# Minibinder variants against a DUF4332 domain-containing protein

A tryptophan, with its broad indole ring, is the most distinctive residue of the site studied here. It belongs to the target, a DUF4332 domain-containing protein from Pseudomonadota, and the binder is a helical miniprotein of 85 residues. All structures and outcomes below are computed predictions, and none comes from an assay.

Target sequence: MKTRPPYKLSENRPFVTEKEWTWIKLAALNEDTIADLSGEDLHTRIEGVIELGRCRNLTSIARLARLPGVGTLTAQWLVRGGIGDVDTLRATAAETVCAQVNTALGYPVWGDEVVRQIAVLQSKIGA

Starting binder sequence: HSNSPADQAEQKEKNEGKTPAQIMLDQMDLTLAMGIILPKPRIRELEASKNAEGNAGEIAGLRQTLAALQKARRTVKALIAILAQ

Folding the sequences together gives this model.
Amino acid sequence: MKTRPPYKLSENRPFVTEKEWTWIKLAALNEDTIADLSGEDLHTRIEGVIELGRCRNLTSIARLARLPGVGTLTAQWLVRGGIGDVDTLRATAAETVCAQVNTALGYPVWGDEVVRQIAVLQSKIGA
Amino acid sequence: HSNSPADQAEQKEKNEGKTPAQIMLDQMDLTLAMGIILPKPRIRELEASKNAEGNAGEIAGLRQTLAALQKARRTVKALIAILAQ
Repeated sequence: MKTRPPYKLSENRPFVTEKEWTWIKLAALNEDTIADLSGEDLHTRIEGVIELGRCRNLTSIARLARLPGVGTLTAQWLVRGGIGDVDTLRATAAETVCAQVNTALGYPVWGDEVVRQIAVLQSKIGA
Repeated sequence: HSNSPADQAEQKEKNEGKTPAQIMLDQMDLTLAMGIILPKPRIRELEASKNAEGNAGEIAGLRQTLAALQKARRTVKALIAILAQ
């Protein structure tokens, strides 16, 4: 029997590399405060030393991780799956969110229990 | 596991086609970026303070330094572009 352990949306994993962290700290920012910036704003604040596309991903991850019960691993996987902001998450069926993440990762890491967790999350952010 | 394919690819990317002068200019660009990034949070803090009169001299000095570094960085970037042809 090959079942994956139950996944929780609260799962965390560092998303800023040590090199990136050096520049972000120099700009007097952190994982929380970059959530207040667009990717373009972050890119400007650090004088373009991190690519714009990466800056967009970093800020998107930080914003999604502010959602109730959403950890930084979940936020990284959402962004990788094309769910890059709260509006997109709100507007995409929970089954589709999970399918997009599974496709981006290359295997079914999110099953029916995670679909229910996403639906509960969506009800909280949509209300 | 020395000389793994991943190590070889990383080494090739780091050194691909760059002369010592190009490497030096890239390093100068990053150093100037650091000098430009560093004073900006202090300027924001001072401008947000209610002690505007007391902060005006420090803000002006930091902005003068910032402008000089930005001008120098534009020159370095132009040289990088010339050498890349």

On the target, the tryptophan is Trp23, which shares a helix with Leu26 and Ala27, followed by Ala28 in a loop. A second helical stretch supplies Thr44, Arg45 and Ile46, with Glu47 and Val49 in the loop beyond. The starting binder faces this site with its second helix, from Leu30 to Arg44, and with Arg73 of its third. Each variant is made from the template, meaning the best design so far, and is compared with it.

## 1. p.Asn3Ser

The binder's Asn3 lies in a loop at the N terminus and has no lasting contact with the target. With serine in its place, the variant ranks about level with the template. Ser3 also stays clear of the target, so exchanging small polar residues here probably matters little. The edit is not kept.

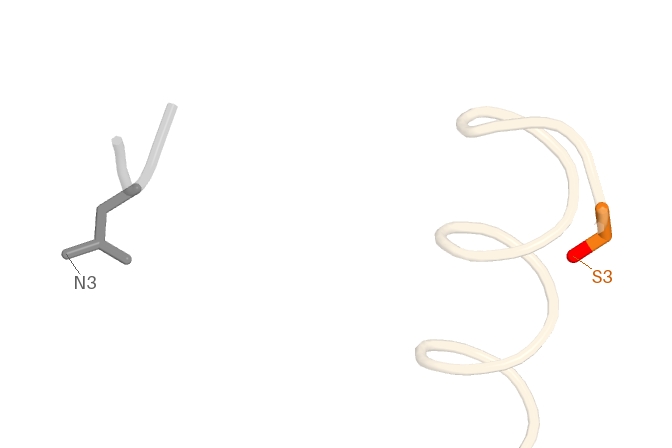
The p.Asn3Ser edit with the old binder overlaid on the new pose, in the close-up colours of gray for the old side chain, orange for the new and blue for target residues, none of which is near enough to draw here. Each close-up shows one of several predicted models, with close polar atoms joined by dashes; only those that persist from model to model count as bonds in the text.

## 2. p.Ala78Ser

This edit adds a hydroxyl to Ala78, a residue in the binder's third helix that does not engage the target. It is predicted to be tolerated, with no real gain. Ser78 makes no steady contact either. Elsewhere, a salt bridge appears between binder Glu10 and target Lys19, but it brings no evident benefit, and the template stays as it is.

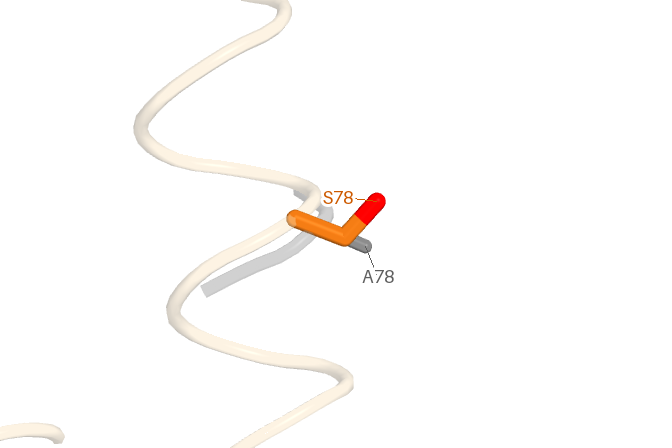
The p.Ala78Ser edit, with no target residue close enough to be shown.

## 3. p.Gln8Lys

In the binder's first helix, Gln8 has no persistent target partner, and the edit gives it a positive charge. Predicted affinity is essentially unchanged. Lys8 finds no partner of its own, which probably explains the indifference. Binder Leu30 loses touch with target Val49 in this model, without an apparent cost. Gln8 is retained.

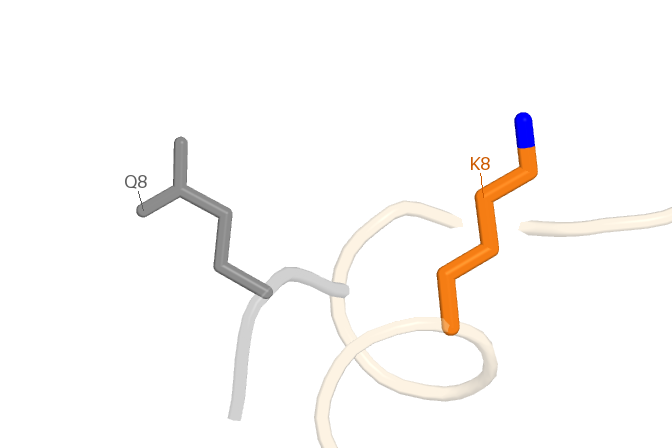
The p.Gln8Lys edit, with the old binder superposed on the new pose and no target residue in drawing range.

## 4. p.Ile37Lys

Ile37, in the binder's second helix, nestles among target Trp23, Leu26, Ala27, Ile46 and Glu47, touching both segments of the site. Replacing it with lysine is predicted to be severely damaging. The variant has no reliably placed complex, so its contacts cannot be read. The likely reason is that a charged amine is costly to bury among mostly nonpolar side chains, even with Glu47 nearby. The template keeps Ile37.

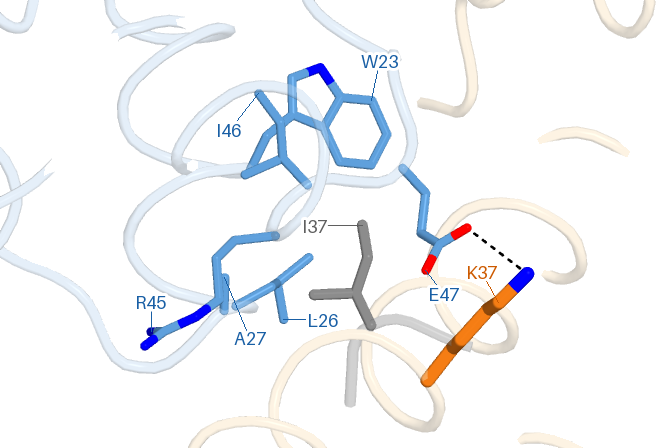
The p.Ile37Lys edit beside target Trp23, Leu26, Ala27, Arg45, Ile46 and Glu47.

## 5. p.Arg73Asn

From the binder's third helix, Arg73 forms a salt bridge with target Glu47 and a hydrogen bond to that residue's backbone. The asparagine variant ranks far lower, and the prediction settles on no trustworthy binding arrangement. Arginine's long, positively charged side chain can address both a carboxylate and a backbone carbonyl, whereas asparagine is neutral and presumably too short to span the gap. The edit is discarded.

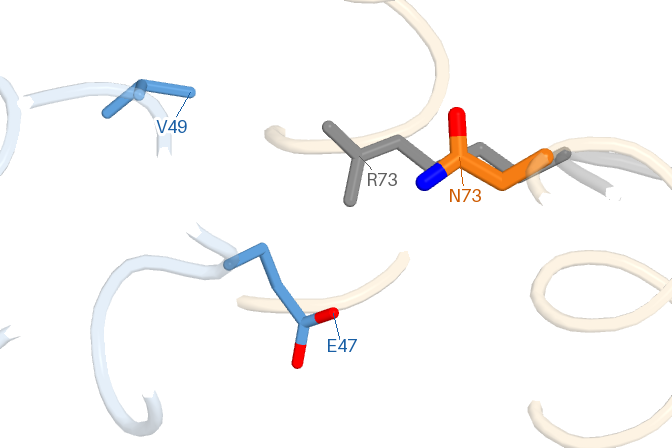
The p.Arg73Asn edit with target Glu47 and Val49.

## 6. p.Met34Gln

Met34 of the binder's second helix rests against target Trp23 and Leu26, and the edit substitutes a polar side chain of similar length. By the score, the variant is neither superior nor inferior. Gln34 touches the same residues, and neighbouring binder Ala33 now meets Trp23. Methionine's sulfur and greater hydrophobicity therefore seem dispensable here. With nothing gained, the template is unchanged.

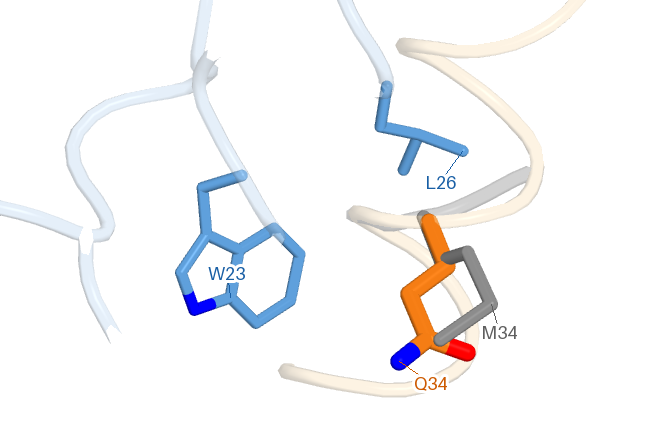
The p.Met34Gln edit next to target Trp23 and Leu26.

## 7. p.Met34Ala

The same binder methionine, lying against target Trp23 and Leu26, is now cut back to a methyl group. This edit is predicted to boost binding. Ala34 keeps the contact with Trp23 and gives up the one with Leu26, so added contacts do not explain the gain. Possibly a small, rigid residue that strongly favors a helix lets the binder settle against the indole without having to order a long, flexible chain. The variant becomes the template.

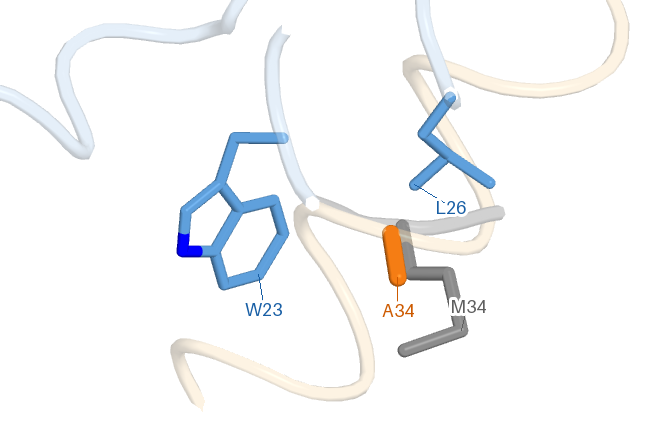
The p.Met34Ala edit with target Trp23 and Leu26.

## 8. p.Arg73Asn

Asparagine is tried again at binder position 73, now with Ala34 present, replacing the arginine that holds target Glu47 by both side chain and backbone. Predicted affinity is far lower. In this model Asn73 makes no sustained contact with the target, so the salt bridge and hydrogen bond are both gone. The same outcome on two backgrounds suggests that this polar link is a main anchor of the interface. Arg73 stays.

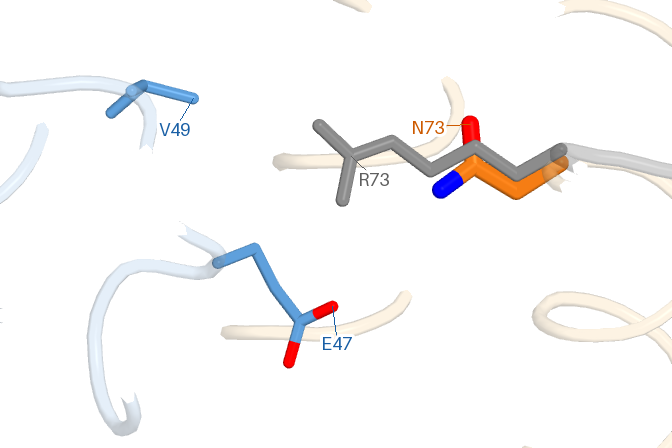
The p.Arg73Asn edit on the Ala34 template, shown with target Glu47 and Val49.

## 9. p.Ala34Asn

The binder's Ala34, which touches target Trp23, is exchanged for a short amide side chain. The variant is greatly inferior by the score, and no dependable docked structure emerges. Polarity alone is an unlikely cause, since glutamine was tolerated in place of methionine. Asparagine, however, holds its amide close to the backbone and suits a helix much less well than alanine, methionine or glutamine. It may disturb the helix or press a polar group against the ring. Ala34 remains in the template.

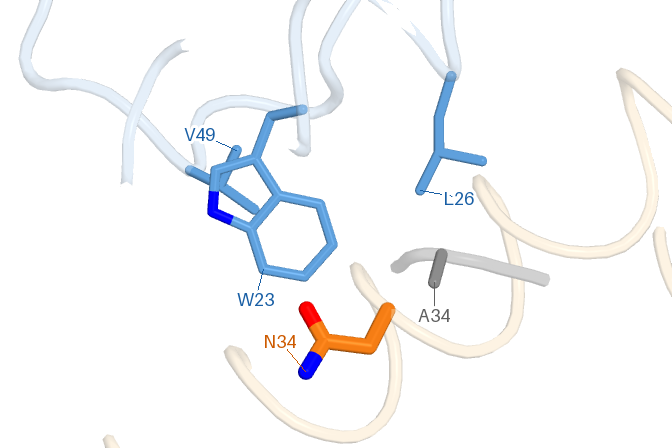
The p.Ala34Asn edit near target Trp23, Leu26 and Val49.

## 10. p.Ile37Val

This edit removes one carbon from binder Ile37, the residue surrounded by target Trp23, Leu26, Ala27, Ile46 and Glu47. The variant ranks about the same as the template. Val37 preserves all of these contacts, while at Trp23 binder Ala33 comes into contact and Leu30 drops away. Set beside the lysine result, this suggests that nonpolar character matters more here than exact length. Isoleucine is retained.

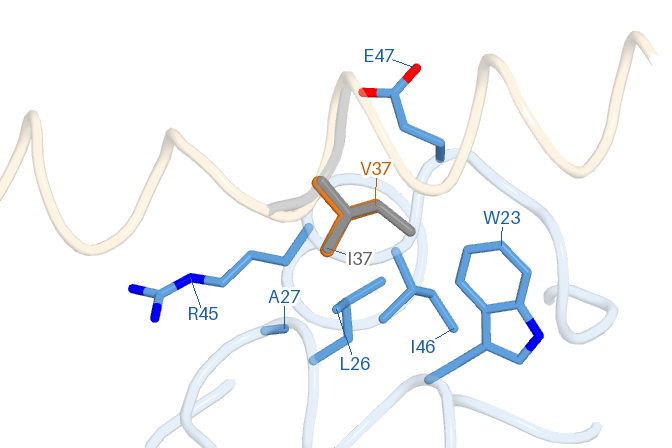
The p.Ile37Val edit among target Trp23, Leu26, Ala27, Arg45, Ile46 and Glu47.

## 11. p.Ile36Pro

Ile36, in the binder's second helix, leans on target Glu47. Proline at this position is predicted to diminish binding sharply, and the binder can no longer be placed with confidence. Proline lacks the backbone NH that a helix uses for hydrogen bonding, so it may distort the segment carrying Ala34 and Ile37. This variant cannot separate that effect from the loss of the isoleucine side chain. It is not carried forward.

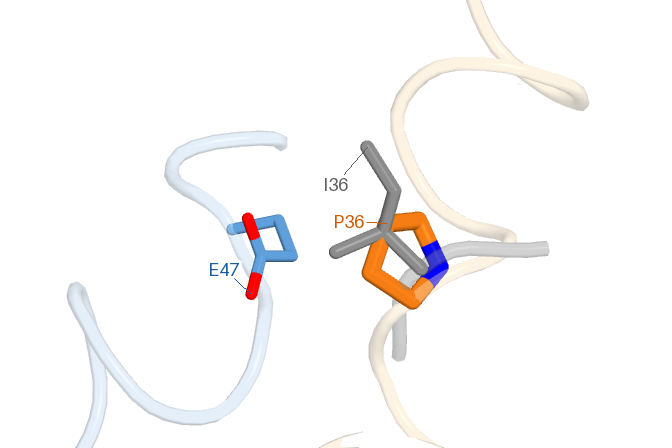
The p.Ile36Pro edit alongside target Glu47.

## 12. p.Leu30Ala

At one end of the interface, binder Leu30 lies against target Trp23 and Val49. Shortening it to alanine gives a variant that ranks lower. Ala30 still touches Trp23 but no longer reaches Val49, and the loss of buried nonpolar surface is the probable cause. The Val49 contact alone may not account for it, since that contact also lapsed in the p.Gln8Lys model without a penalty. The template keeps Leu30.

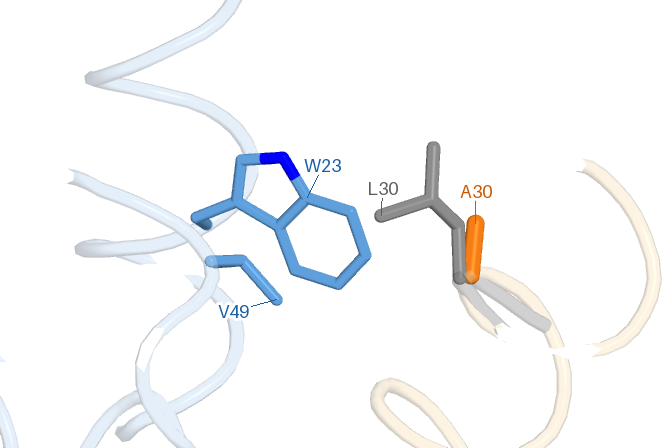
The p.Leu30Ala edit with target Trp23 and Val49.

## 13. p.Pro41Ser

Farther along the binder's second helix, Pro41 sits against target Ala27 and Ala28. A change to serine is predicted to be neutral. Ser41 stays in contact with Ala27 and forms a hydrogen bond to its backbone, but loses Ala28. The new bond may roughly offset the lost packing. The edit is not adopted.

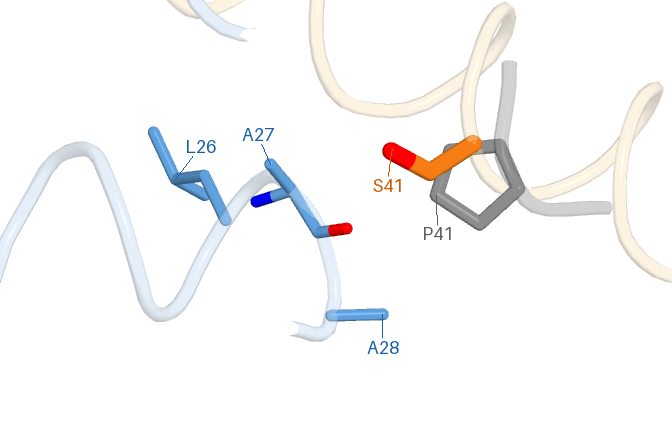
The p.Pro41Ser edit near target Leu26, Ala27 and Ala28.

## 14. p.Leu38Val

Binder Leu38, also in the second helix, touches only Leu26 on the target, and valine offers a shorter, branched alternative. Predicted affinity hardly moves. Val38 still meets Leu26, so a smaller nonpolar group appears sufficient for this contact. The template continues with leucine.

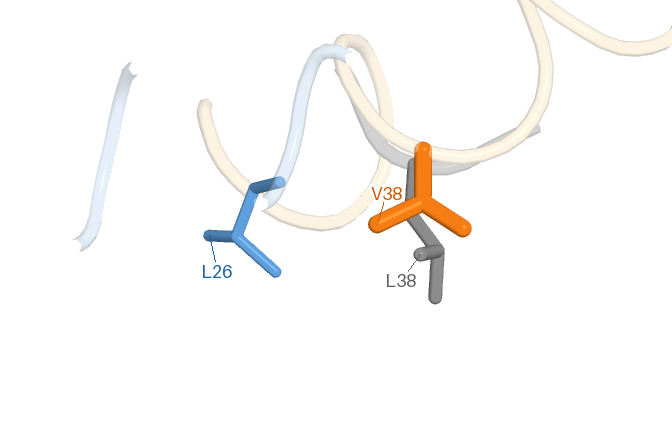
The p.Leu38Val edit beside target Leu26.

## 15. p.Pro41Asp

Here a negative charge replaces binder Pro41, the residue facing target Ala27 and Ala28. The edit is predicted to be tolerated, though it offers no advantage. Asp41 touches Ala27 alone and forms no salt bridge with nearby target Arg45, while binder Ala33 picks up Trp23. The position is probably exposed enough for a carboxylate to stay hydrated. The template is unchanged.

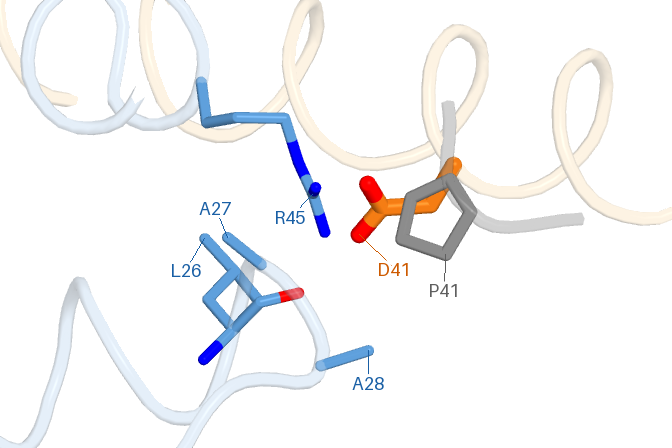
The p.Pro41Asp edit with target Leu26, Ala27, Ala28 and Arg45.

## 16. p.Pro41Val

Valine is next to replace the binder's Pro41 opposite target Ala27 and Ala28. This variant is superior by the score. Val41 touches both alanines, as proline did, and binder Ala33 meets Trp23. That extra contact also appeared in variants with no gain, so it is a weak explanation. More plausibly, valine restores a backbone NH to the helix while keeping a compact nonpolar fit over both alanines, a combination that serine and aspartate lack. The variant becomes the template, now carrying Ala34 and Val41.

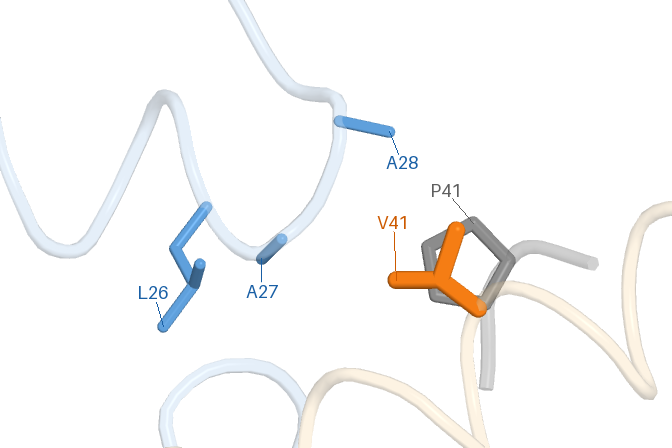
The p.Pro41Val edit shown with target Leu26, Ala27 and Ala28.

## 17. p.Val41Ile

This edit lengthens binder Val41, which covers target Ala27 and Ala28, by one carbon. It is predicted to diminish binding. Ile41 touches the same alanines, so the local contacts do not account for the drop, although the extra bulk may fit less well. Elsewhere, binder Lys14 comes close to target Lys19, and repulsion between these like charges could contribute. Val41 is retained.

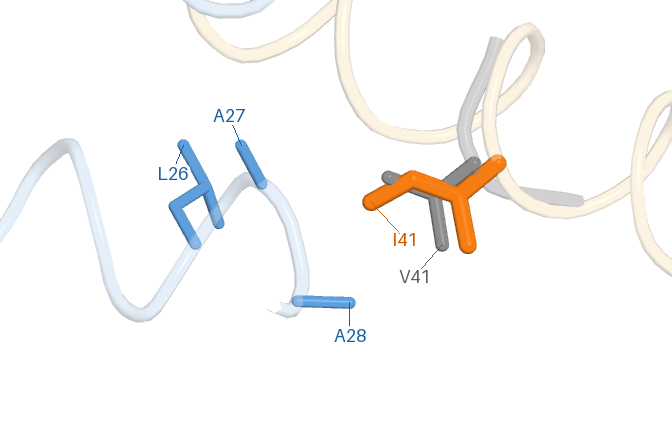
The p.Val41Ile edit next to target Leu26, Ala27 and Ala28.

## The final design and what the target wants

The best design is variant 16, which carries p.Met34Ala and p.Pro41Val. It ranks far higher than the starting binder, and its interface is predicted with confidence.

Final binder sequence: HSNSPADQAEQKEKNEGKTPAQIMLDQMDLTLAAGIILPKVRIRELEASKNAEGNAGEIAGLRQTLAALQKARRTVKALIAILAQ

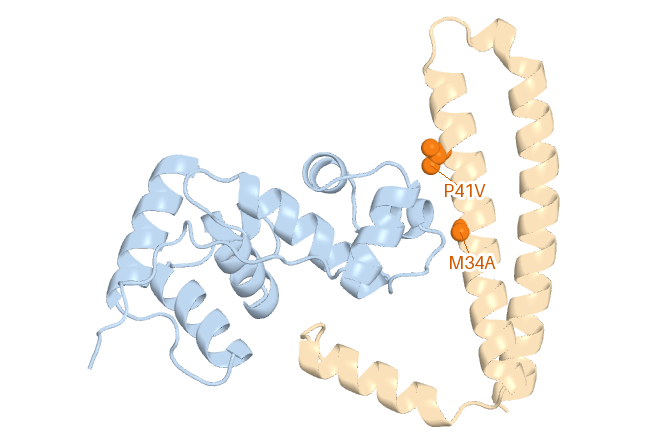
The whole final complex, with the target in pale blue, the binder in pale orange and the changed side chains, Ala34 and Val41, as orange spheres.

The predictions favor a binder that lays a helix along the target's nonpolar patch and secures Glu47 beside it. At the centre, binder position 37 needs a nonpolar side chain, isoleucine or valine, among target Trp23, Leu26, Ala27 and Ile46. The long, positively charged Arg73 appears to anchor target Glu47 by side chain and backbone. Binder Ile36 and Lys40 also contact Glu47, the latter through a salt bridge, though Lys40 is never varied. Also untested is binder Arg44, which rests against the like-charged target Arg45.

Around this centre, the preferred size depends on the position. Against target Trp23, the models favor the bulk of leucine at binder position 30 and a small, helix-friendly alanine at 34, next to Ala33. Either leucine or valine serves at 38, opposite target Leu26. At 41, small polar residues are tolerated, but valine is the best option tried over target Ala27 and Ala28.

The predictions argue most strongly against lysine at binder position 37, asparagine at 34 or 73, and proline at 36, and more moderately against shrinking Leu30 to alanine or enlarging Val41 to isoleucine. The edits tried away from the interface, at 3, 8 and 78, leave predicted binding about where it was.